Side-chain changes in a minibinder against bacterial 6-carboxy-5,6,7,8-tetrahydropterin synthase

The target was bacterial 6-carboxy-5,6,7,8-tetrahydropterin synthase, with the sequence: MWIISKEFRFDAAHKLPHHDGKCQRLHGHSFVGKVSIKSDSLKSEGSQVGMVLDYGIIKKYLEPMRDRYLDHHYLNESTGLENPTSEELARWIFNYLKQDGLEGLYSVEIQETCTSSCIYFGEDEA

The starting minibinder had the sequence: GRELKNRLIQEIRDLLEAYRKLVDPNDPVYQAYKEMLEAVDNGAAGYWSNDTLRILIRVLRRRYREQRRAAQ

Modelled complex:
């Protein structure tokens, strides 16, 4: 079994209307995201032979989403999230990339500080 | 310092004034930045670090450029 990961960064503005600290008002923040892809096998032929997935392919999914919705945006408006916490952002990004067709998407991690992060693994079918 | 913070805040004021001319008064970006500047005017400038202010400038500048292109 393999897991591969690709980091990406964005600077954005957001408000957390229910927060009683610094993020209740408009606040700017630097985020680090990490997308992880899982596979039990490596590609057996073609240009990706011996890989889970080409990192360039992951980048091609990430860059348009990052540019259109995240980097230098007001997240409450651009994502439509009423309360864009790290947890809500991780879920939003996961769902976006899954709907966009990113192969083998396993998790999305959002690191809001050097010492704290949130990882979303998607929802199980019940 | 404080002098740098005042320059960054002034840049936000100038950008927001230009941005306001392109959008409805109820625009969510305009309202969020207006609320911020009202808090600054009431003495809460220390709420925002210089790094936070630089990010907020870049966000407003991008939004302004998008609205200006849509108006062409």
């Amino acid at each position: 079994m393999w897991i591969i990961s690709k980091e990406f960064r964005f600077d954005a503005a957001h408000k957390l209307p229910h927060h009683d600290g610094k993020c209740q008002r408009l606040h700017g923040h630097s985020f680090v995201g990490k997308v992880s892809i899982k596979s039990d096998s490596l590609k057996s032929e073609g240009s990706q032979v011996g890989m889970v997935l080409d990192y360039g392919i992951i980048k091609k999914y990430l860059e348009p989403m990052r540019d259109r919705y995240l980097d230098h945006h007001y997240l409450n408006e651009s994502t439509g999230l009423e309360n864009p916490t790290s947890e809500e952002l991780a879920r939003w990004i996961f769902n976006y990339l899954k709907q966009d067709g990113l192969e083998g998407l396993y998790s999305v991690e959002i690191q809001e500080t050097c010492t704290s992060s949130c990882i979303y693994f998607g929802e199980d079918e019940a | 310092g404080r002098e740098l913070k005042n320059r960054l805040i002034q840049e936000i004021r100038d950008l927001l004034e230009a941005y306001r001319k392109l959008v409805d008064p109820n625009d969510p970006v305009y309202q969020a930045y207006k609320e911020m500047l009202e808090a600054v005017d009431n003495g809460a400038a220390g709420y925002w670090s210089n790094d936070t202010l630089r990010i907020l400038i870049r966000v407003l500048r991008r939004r302004y450029r998008e609205q200006r292109r849509a108006a062409q």

All structures and effects on binding were computed rather than measured, and may be mistaken.

The first mutant combined I55F and R63L. Binder Ile55 had rested against target Asp11, Ala12, Gly28 and His29, while Arg63 had formed a salt bridge with target Glu77. Predicted binding was greatly reduced. The binder could not be placed reliably, so crowding by the phenylalanine and loss of the charge pair remained only possible explanations.

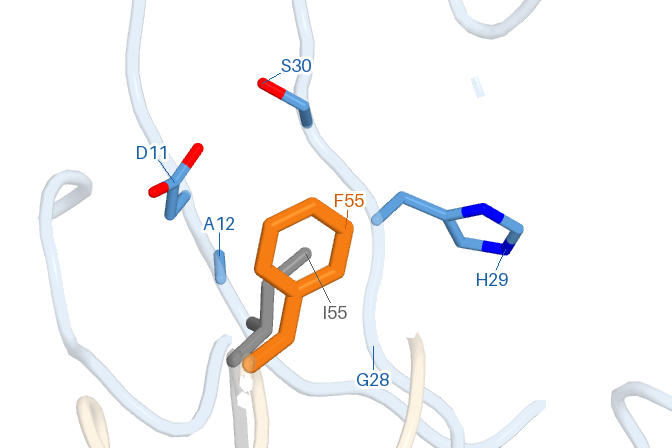
I55F beside target Asp11, Ala12, Gly28 and His29, with the old side chain gray, the new one orange and target residues blue. In every panel, a dashed line is a polar contact in that particular model; the text goes by what most predictions agree on, which may be fewer bonds.

The second mutant, also made from the starting design, carried E35K and R62I. Binder Glu35 had paired with target Lys15. Arg62 had formed a salt bridge with target Asp67, hydrogen-bonded to the Asp67 and Asp71 backbones, and touched His72 and His73. Predicted binding was essentially unchanged. Lys35 made no lasting contact and Ile62 touched only target His72, although new contacts from binder Arg63 to both histidines may have compensated.

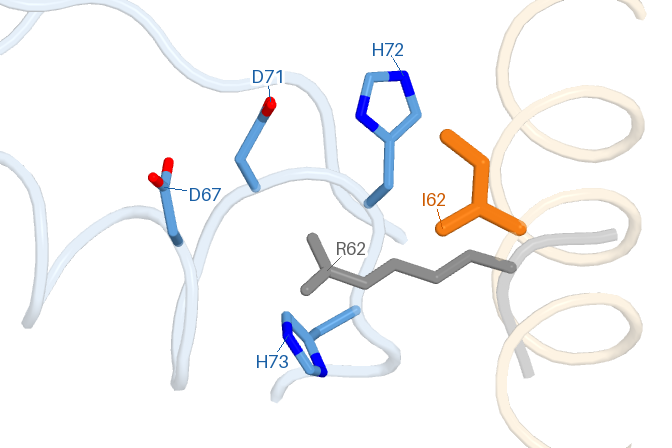
R62I with target Asp67, Asp71, His72 and His73.

A32M was then combined with R62N, altering that arginine and an alanine that had lain against target Leu26 and Tyr74. This pair sharply reduced predicted binding. Met32 additionally reached target Lys15, and Asn62 engaged only His72. Binder Met36 and Ala39 lost target Leu26 and Arg25, respectively, suggesting that the binder's second helix had been displaced.

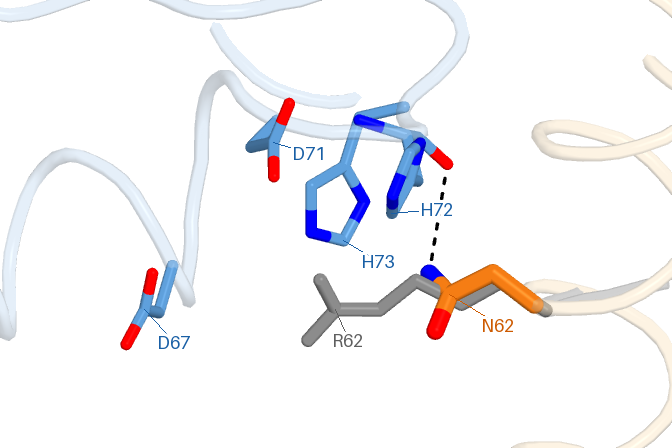
R62N with target Asp67, Asp71, His72 and His73.

P28A and A39V both fell in that helix, where Pro28 had grazed target Tyr74 and Glu77, and Ala39 had touched target Arg25. Predicted binding stayed about the same. So did the contacts, consistent with some tolerance for small nonpolar replacements at both positions.

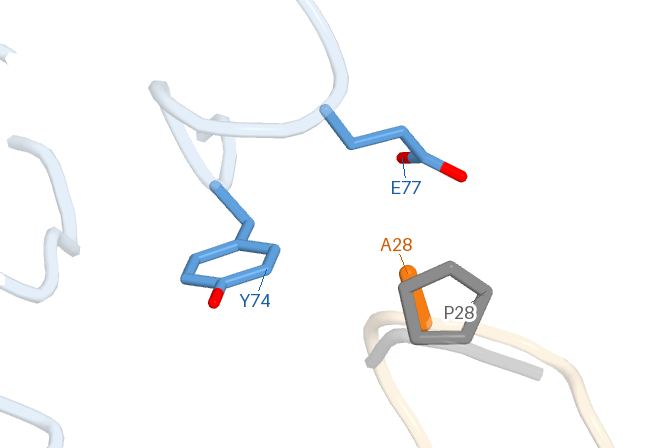
P28A near target Tyr74 and Glu77.

The next mutant carried Y47E and R58K. Tyr47, in a binder loop, had hydrogen-bonded to the target backbone at Gly21, Lys22, Cys23 and Arg25, while Arg58 had paired with target Asp11 and hydrogen-bonded to His72. Predicted binding was improved, and this became the best design so far. Glu47 formed a salt bridge with target Arg25, touched Lys22 and made a backbone hydrogen bond to His27, which binder Trp48 now also touched. Lys58 kept the Asp11 bridge. An acid plausibly suited this basic target patch, although neither change was tested alone.

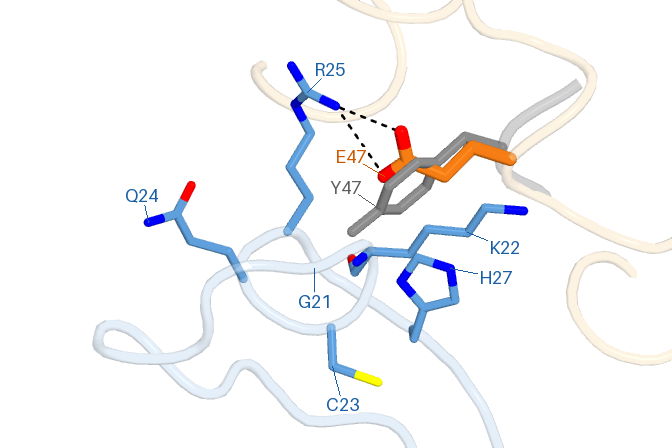
Y47E beside target Gly21 to Arg25 and His27.

On this new background, E47K reversed the charge facing target Lys22 and Arg25, and L56I reshaped a leucine lying against target Leu26 and His27. Predicted binding was greatly reduced. Lys47 found no stable partner, Ile56 kept only Leu26, and binder Trp48 lost its packing against target Arg25 and His27. Repulsion between positive charges probably contributed, though the isoleucine may also have fitted poorly.

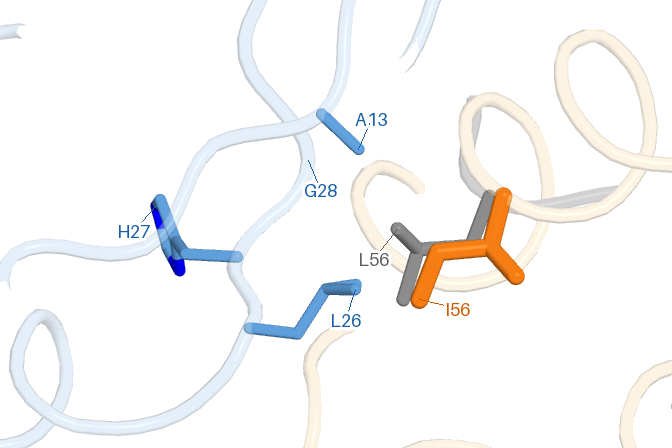
L56I with target Ala13, Leu26, His27 and Gly28.

V29Y and W48L followed. Binder Val29 had touched target Tyr74, while Trp48 had lain against target Arg25 and His27 and hydrogen-bonded to the Leu26 backbone. There was little change in predicted binding. Tyr29 hydrogen-bonded to the target's Tyr74 backbone and reached Glu77, whereas Leu48 only brushed Leu26, so gains and losses may have cancelled.

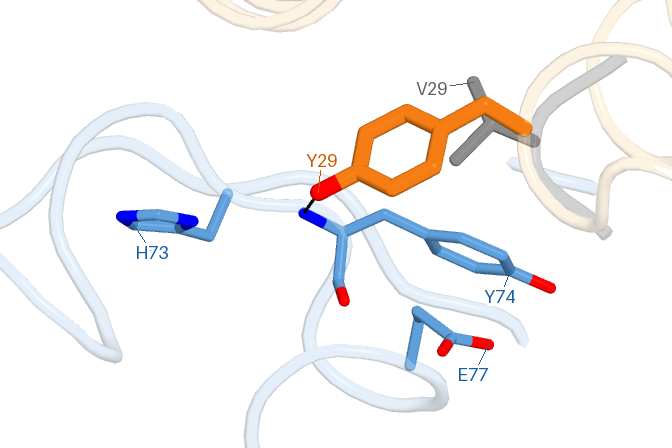
V29Y near target His73, Tyr74 and Glu77.

Y33F removed a hydroxyl from a binder ring touching target Leu26, and T52S removed a methyl from a residue touching target His27 and Gly28. Together they improved predicted binding, and both joined the best design so far. Phe33 stayed against Leu26, while Ser52 hydrogen-bonded to the backbone of Gly28, a residue that binder Leu56 now also reached. Serine may have allowed a closer approach to the glycine, but its effect was not separated from that of Phe33.

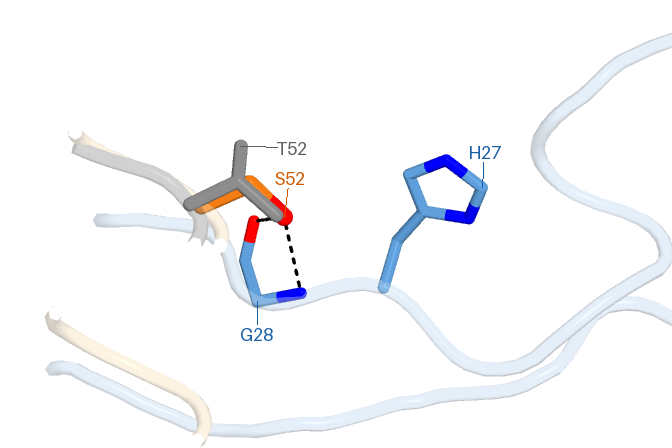
T52S beside target His27 and Gly28.

I55R and E66S were made in that design. Binder Ile55 had covered target Asp11, Ala12 and Gly28 to Ser30, whereas Glu66 had scarcely met target His73. Predicted binding was reduced. Arg55 gained a salt bridge with Asp11 but lost Ala12 and Ser30, and Ser66 had no lasting contact. The charge pair apparently did not make up for compact nonpolar packing.

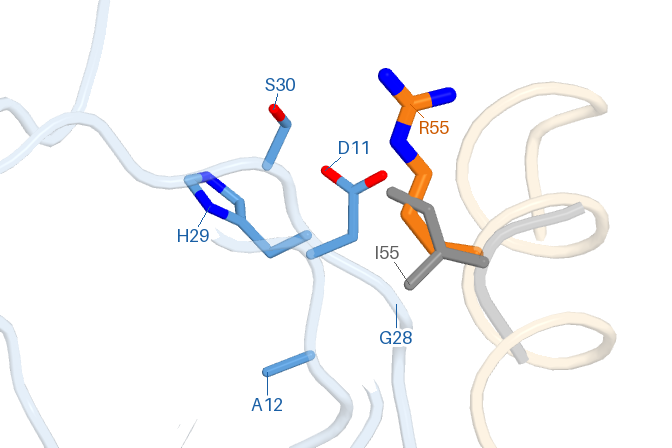
I55R with target Asp11, Ala12 and Gly28 to Ser30.

E47D shortened the acid paired with target Arg25, and R62H replaced the arginine spanning target Asp67 and Asp71 to His73. This mutant left predicted binding nearly unchanged. Asp47 preserved the glutamate's contacts, suggesting that charge mattered more than length there. His62 touched only target His72, so the arginine's polar network seemed dispensable.

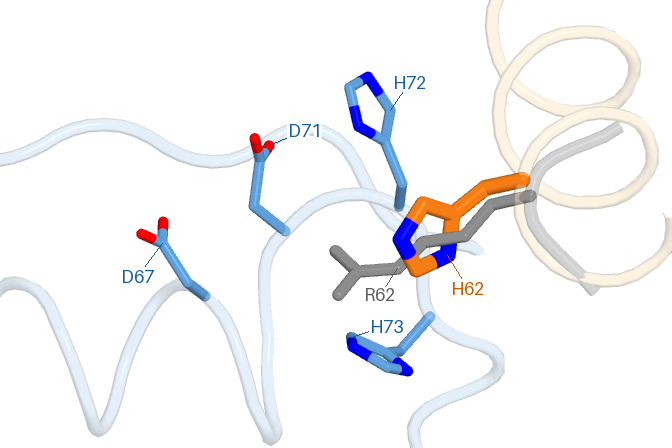
R62H with target Asp67, Asp71, His72 and His73.

R62H was next paired with L56N, at a leucine that had contacted target Leu26, His27 and Gly28. Again, predicted binding was about the same. His62 kept only His72, while Asn56 exchanged packing for a hydrogen bond to the Gly28 backbone. That bond and another from binder Trp48 to target His27 may have offset the losses.

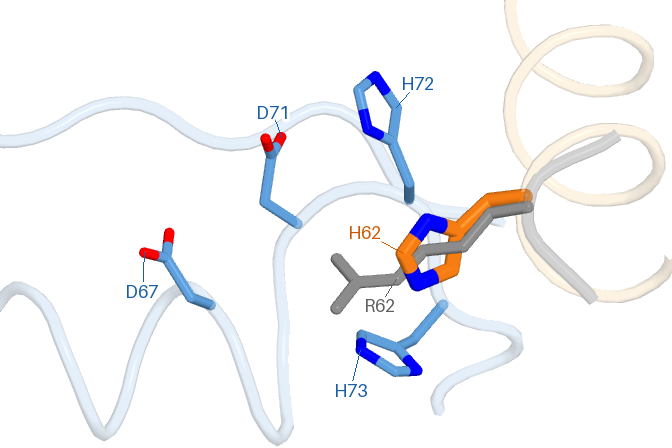
R62H beside target Asp67 and Asp71 to His73.

Another mutant joined R62H to V29K, replacing the valine that had rested on target Tyr74. Predicted binding was strongly reduced. Lys29 touched target Glu77 instead, and His62 again held only His72. Binder Ala32, Ala39 and Glu47 lost their packing against target Leu26, Arg25 and Lys22, respectively. Because R62H had been tolerated in other pairings, Lys29 was the likelier cause, though it was not tested alone.

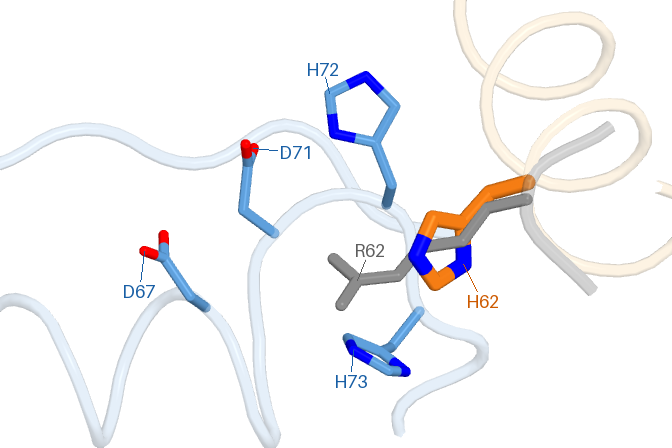
R62H near target Asp67, Asp71, His72 and His73.

A44H, at a binder loop position with no regular target partner, was combined with L56N, at the leucine against target Leu26 to Gly28. Predicted binding was largely unchanged. His44 remained unengaged, while Asn56 touched Leu26 and again bonded to the Gly28 backbone, which may explain why a polar residue was tolerated there.

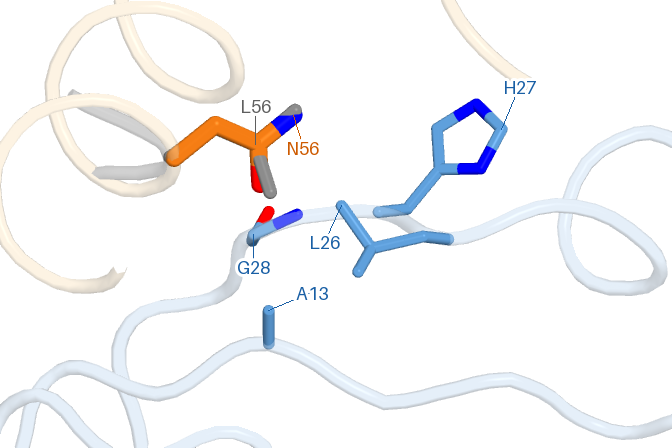
L56N with target Ala13, Leu26, His27 and Gly28.

L56Y and V59L enlarged the same leucine and a valine that had nestled among target Ala12, Ala13 and His72 to Tyr74. A large reduction in predicted binding followed. Tyr56 added contact with Ala13 and a bond to the Gly28 backbone, but Leu59 lost both alanines, and binder Glu47 and Trp48 lost target His27. The added bulk probably disturbed the neighbouring fit.

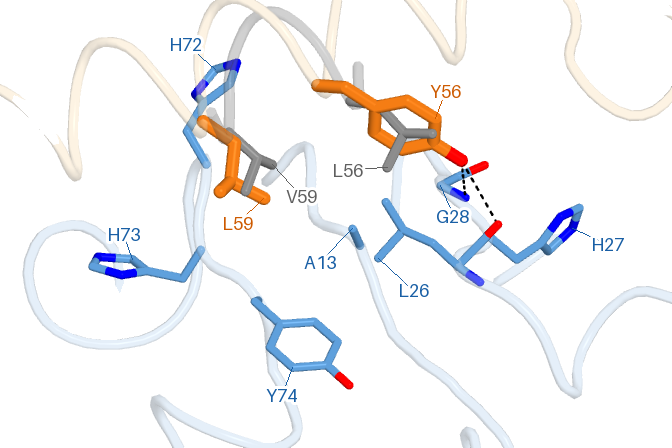
L56Y and V59L with target Ala13, Leu26 to Gly28 and His72 to Tyr74.

W48D replaced the tryptophan lying along target Arg25 to His27, and V59T put a hydroxyl on the valine between the target's alanines and His72 to Tyr74. Predicted binding hardly changed. Thr59 retained target Ala13, His72 and His73, perhaps because its shape resembles valine's. Asp48 only grazed target His27, and binder Lys58 lost its salt bridge. The contacts did not explain why these losses cost so little.

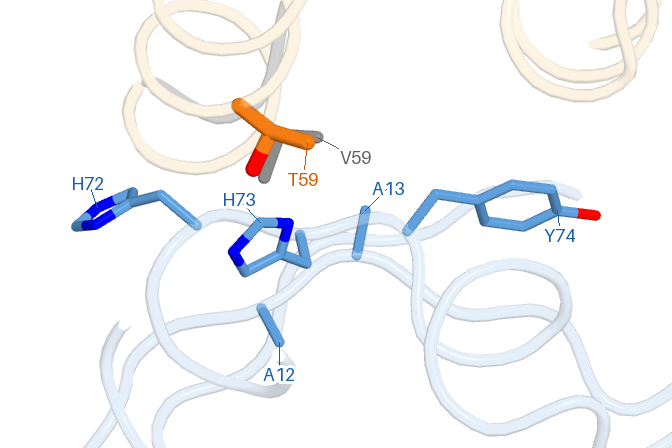
V59T among target Ala12, Ala13 and His72 to Tyr74.

E47Y and S52T restored two starting residues, where Glu47 had paired with target Arg25 and Ser52 had bonded to target Gly28. Relative to the best design so far, predicted binding was reduced. Tyr47 made hydrogen bonds to the target backbone in place of the salt bridge, Thr52 touched only target His27, and binder Leu56 lost His27 and Gly28. This agreed with the earlier gains without separating the two positions.

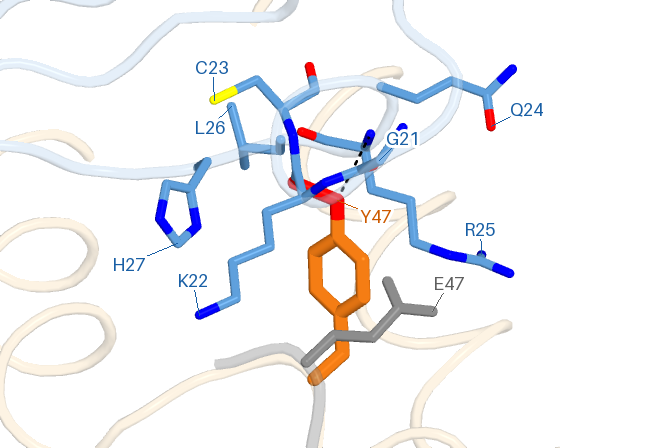
E47Y beside target Gly21 to His27.

R63K and Q67A lay in the binder's third helix, where Arg63 had paired with target Glu77 and Gln67 had lacked a consistent partner. Predicted binding remained much the same. Lys63 kept the salt bridge and Ala67 stayed free of the target, suggesting that either positive side chain could serve at position 63.

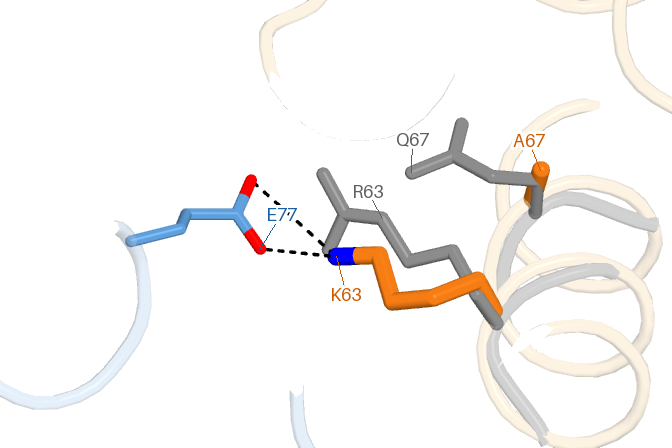
R63K and Q67A with target Glu77.

A32F and R62Y introduced rings in place of the alanine against target Leu26 and Tyr74 and the arginine paired with target Asp67. Predicted binding was reduced. Phe32 also reached target Lys15, and Tyr62 kept only packing against His72 and His73, while binder Ser52, Lys58 and Val59 lost some packing. As with methionine, bulk at position 32 may have shifted the binder, but position 62 changed in both mutants.

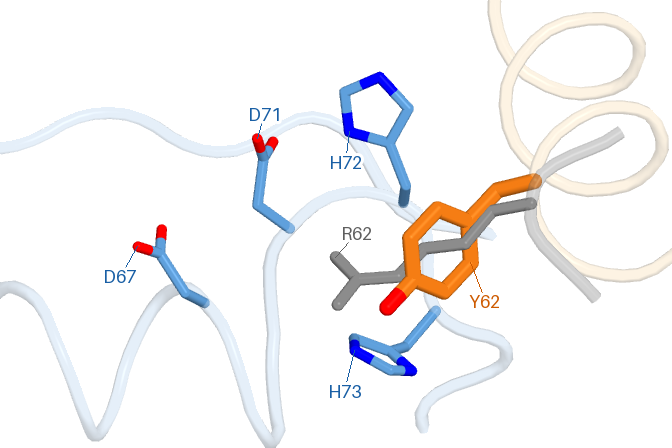
R62Y with target Asp67, Asp71, His72 and His73.

The best design overall carried Y33F, Y47E, T52S and R58K. Its predicted binding was greatly improved over the start, and its interface was modelled with confidence. Its sequence was: GRELKNRLIQEIRDLLEAYRKLVDPNDPVYQAFKEMLEAVDNGAAGEWSNDSLRILIKVLRRRYREQRRAAQ

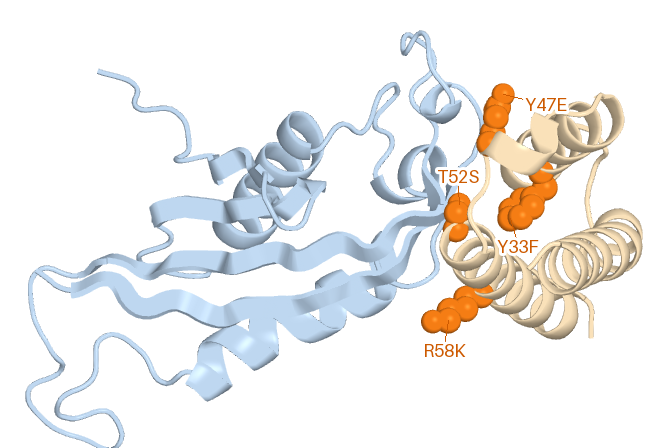
The final complex, with the target pale blue, the binder pale orange and side chains that differ from the start as orange spheres.

Taken together, the predictions favored a binder fitted closely around target Lys22 to Ser30. They favored an acid, glutamate or aspartate, at binder position 47 facing target Lys22 and Arg25, and a serine at 52 bonded to the target's Gly28 backbone. These gains came alongside Lys58, opposite target Asp11, and Phe33, against target Leu26. Compact nonpolar side chains carried much of the remaining interface: binder Val29 and Ala32 near target Tyr74, Ile55 and Leu56 around target Gly28, and Val59 between target Ala13 and His72.

The predictions tolerated tyrosine at binder position 29, asparagine at 56, threonine at 59, lysine at 63 and several replacements at 48 and 62, so extensive contacts did not necessarily make a residue essential. With the caution that every change was tested in a pair, they argued against lysine at 29 or 47 and against added bulk at 32, at 55, or at 56 and 59 together.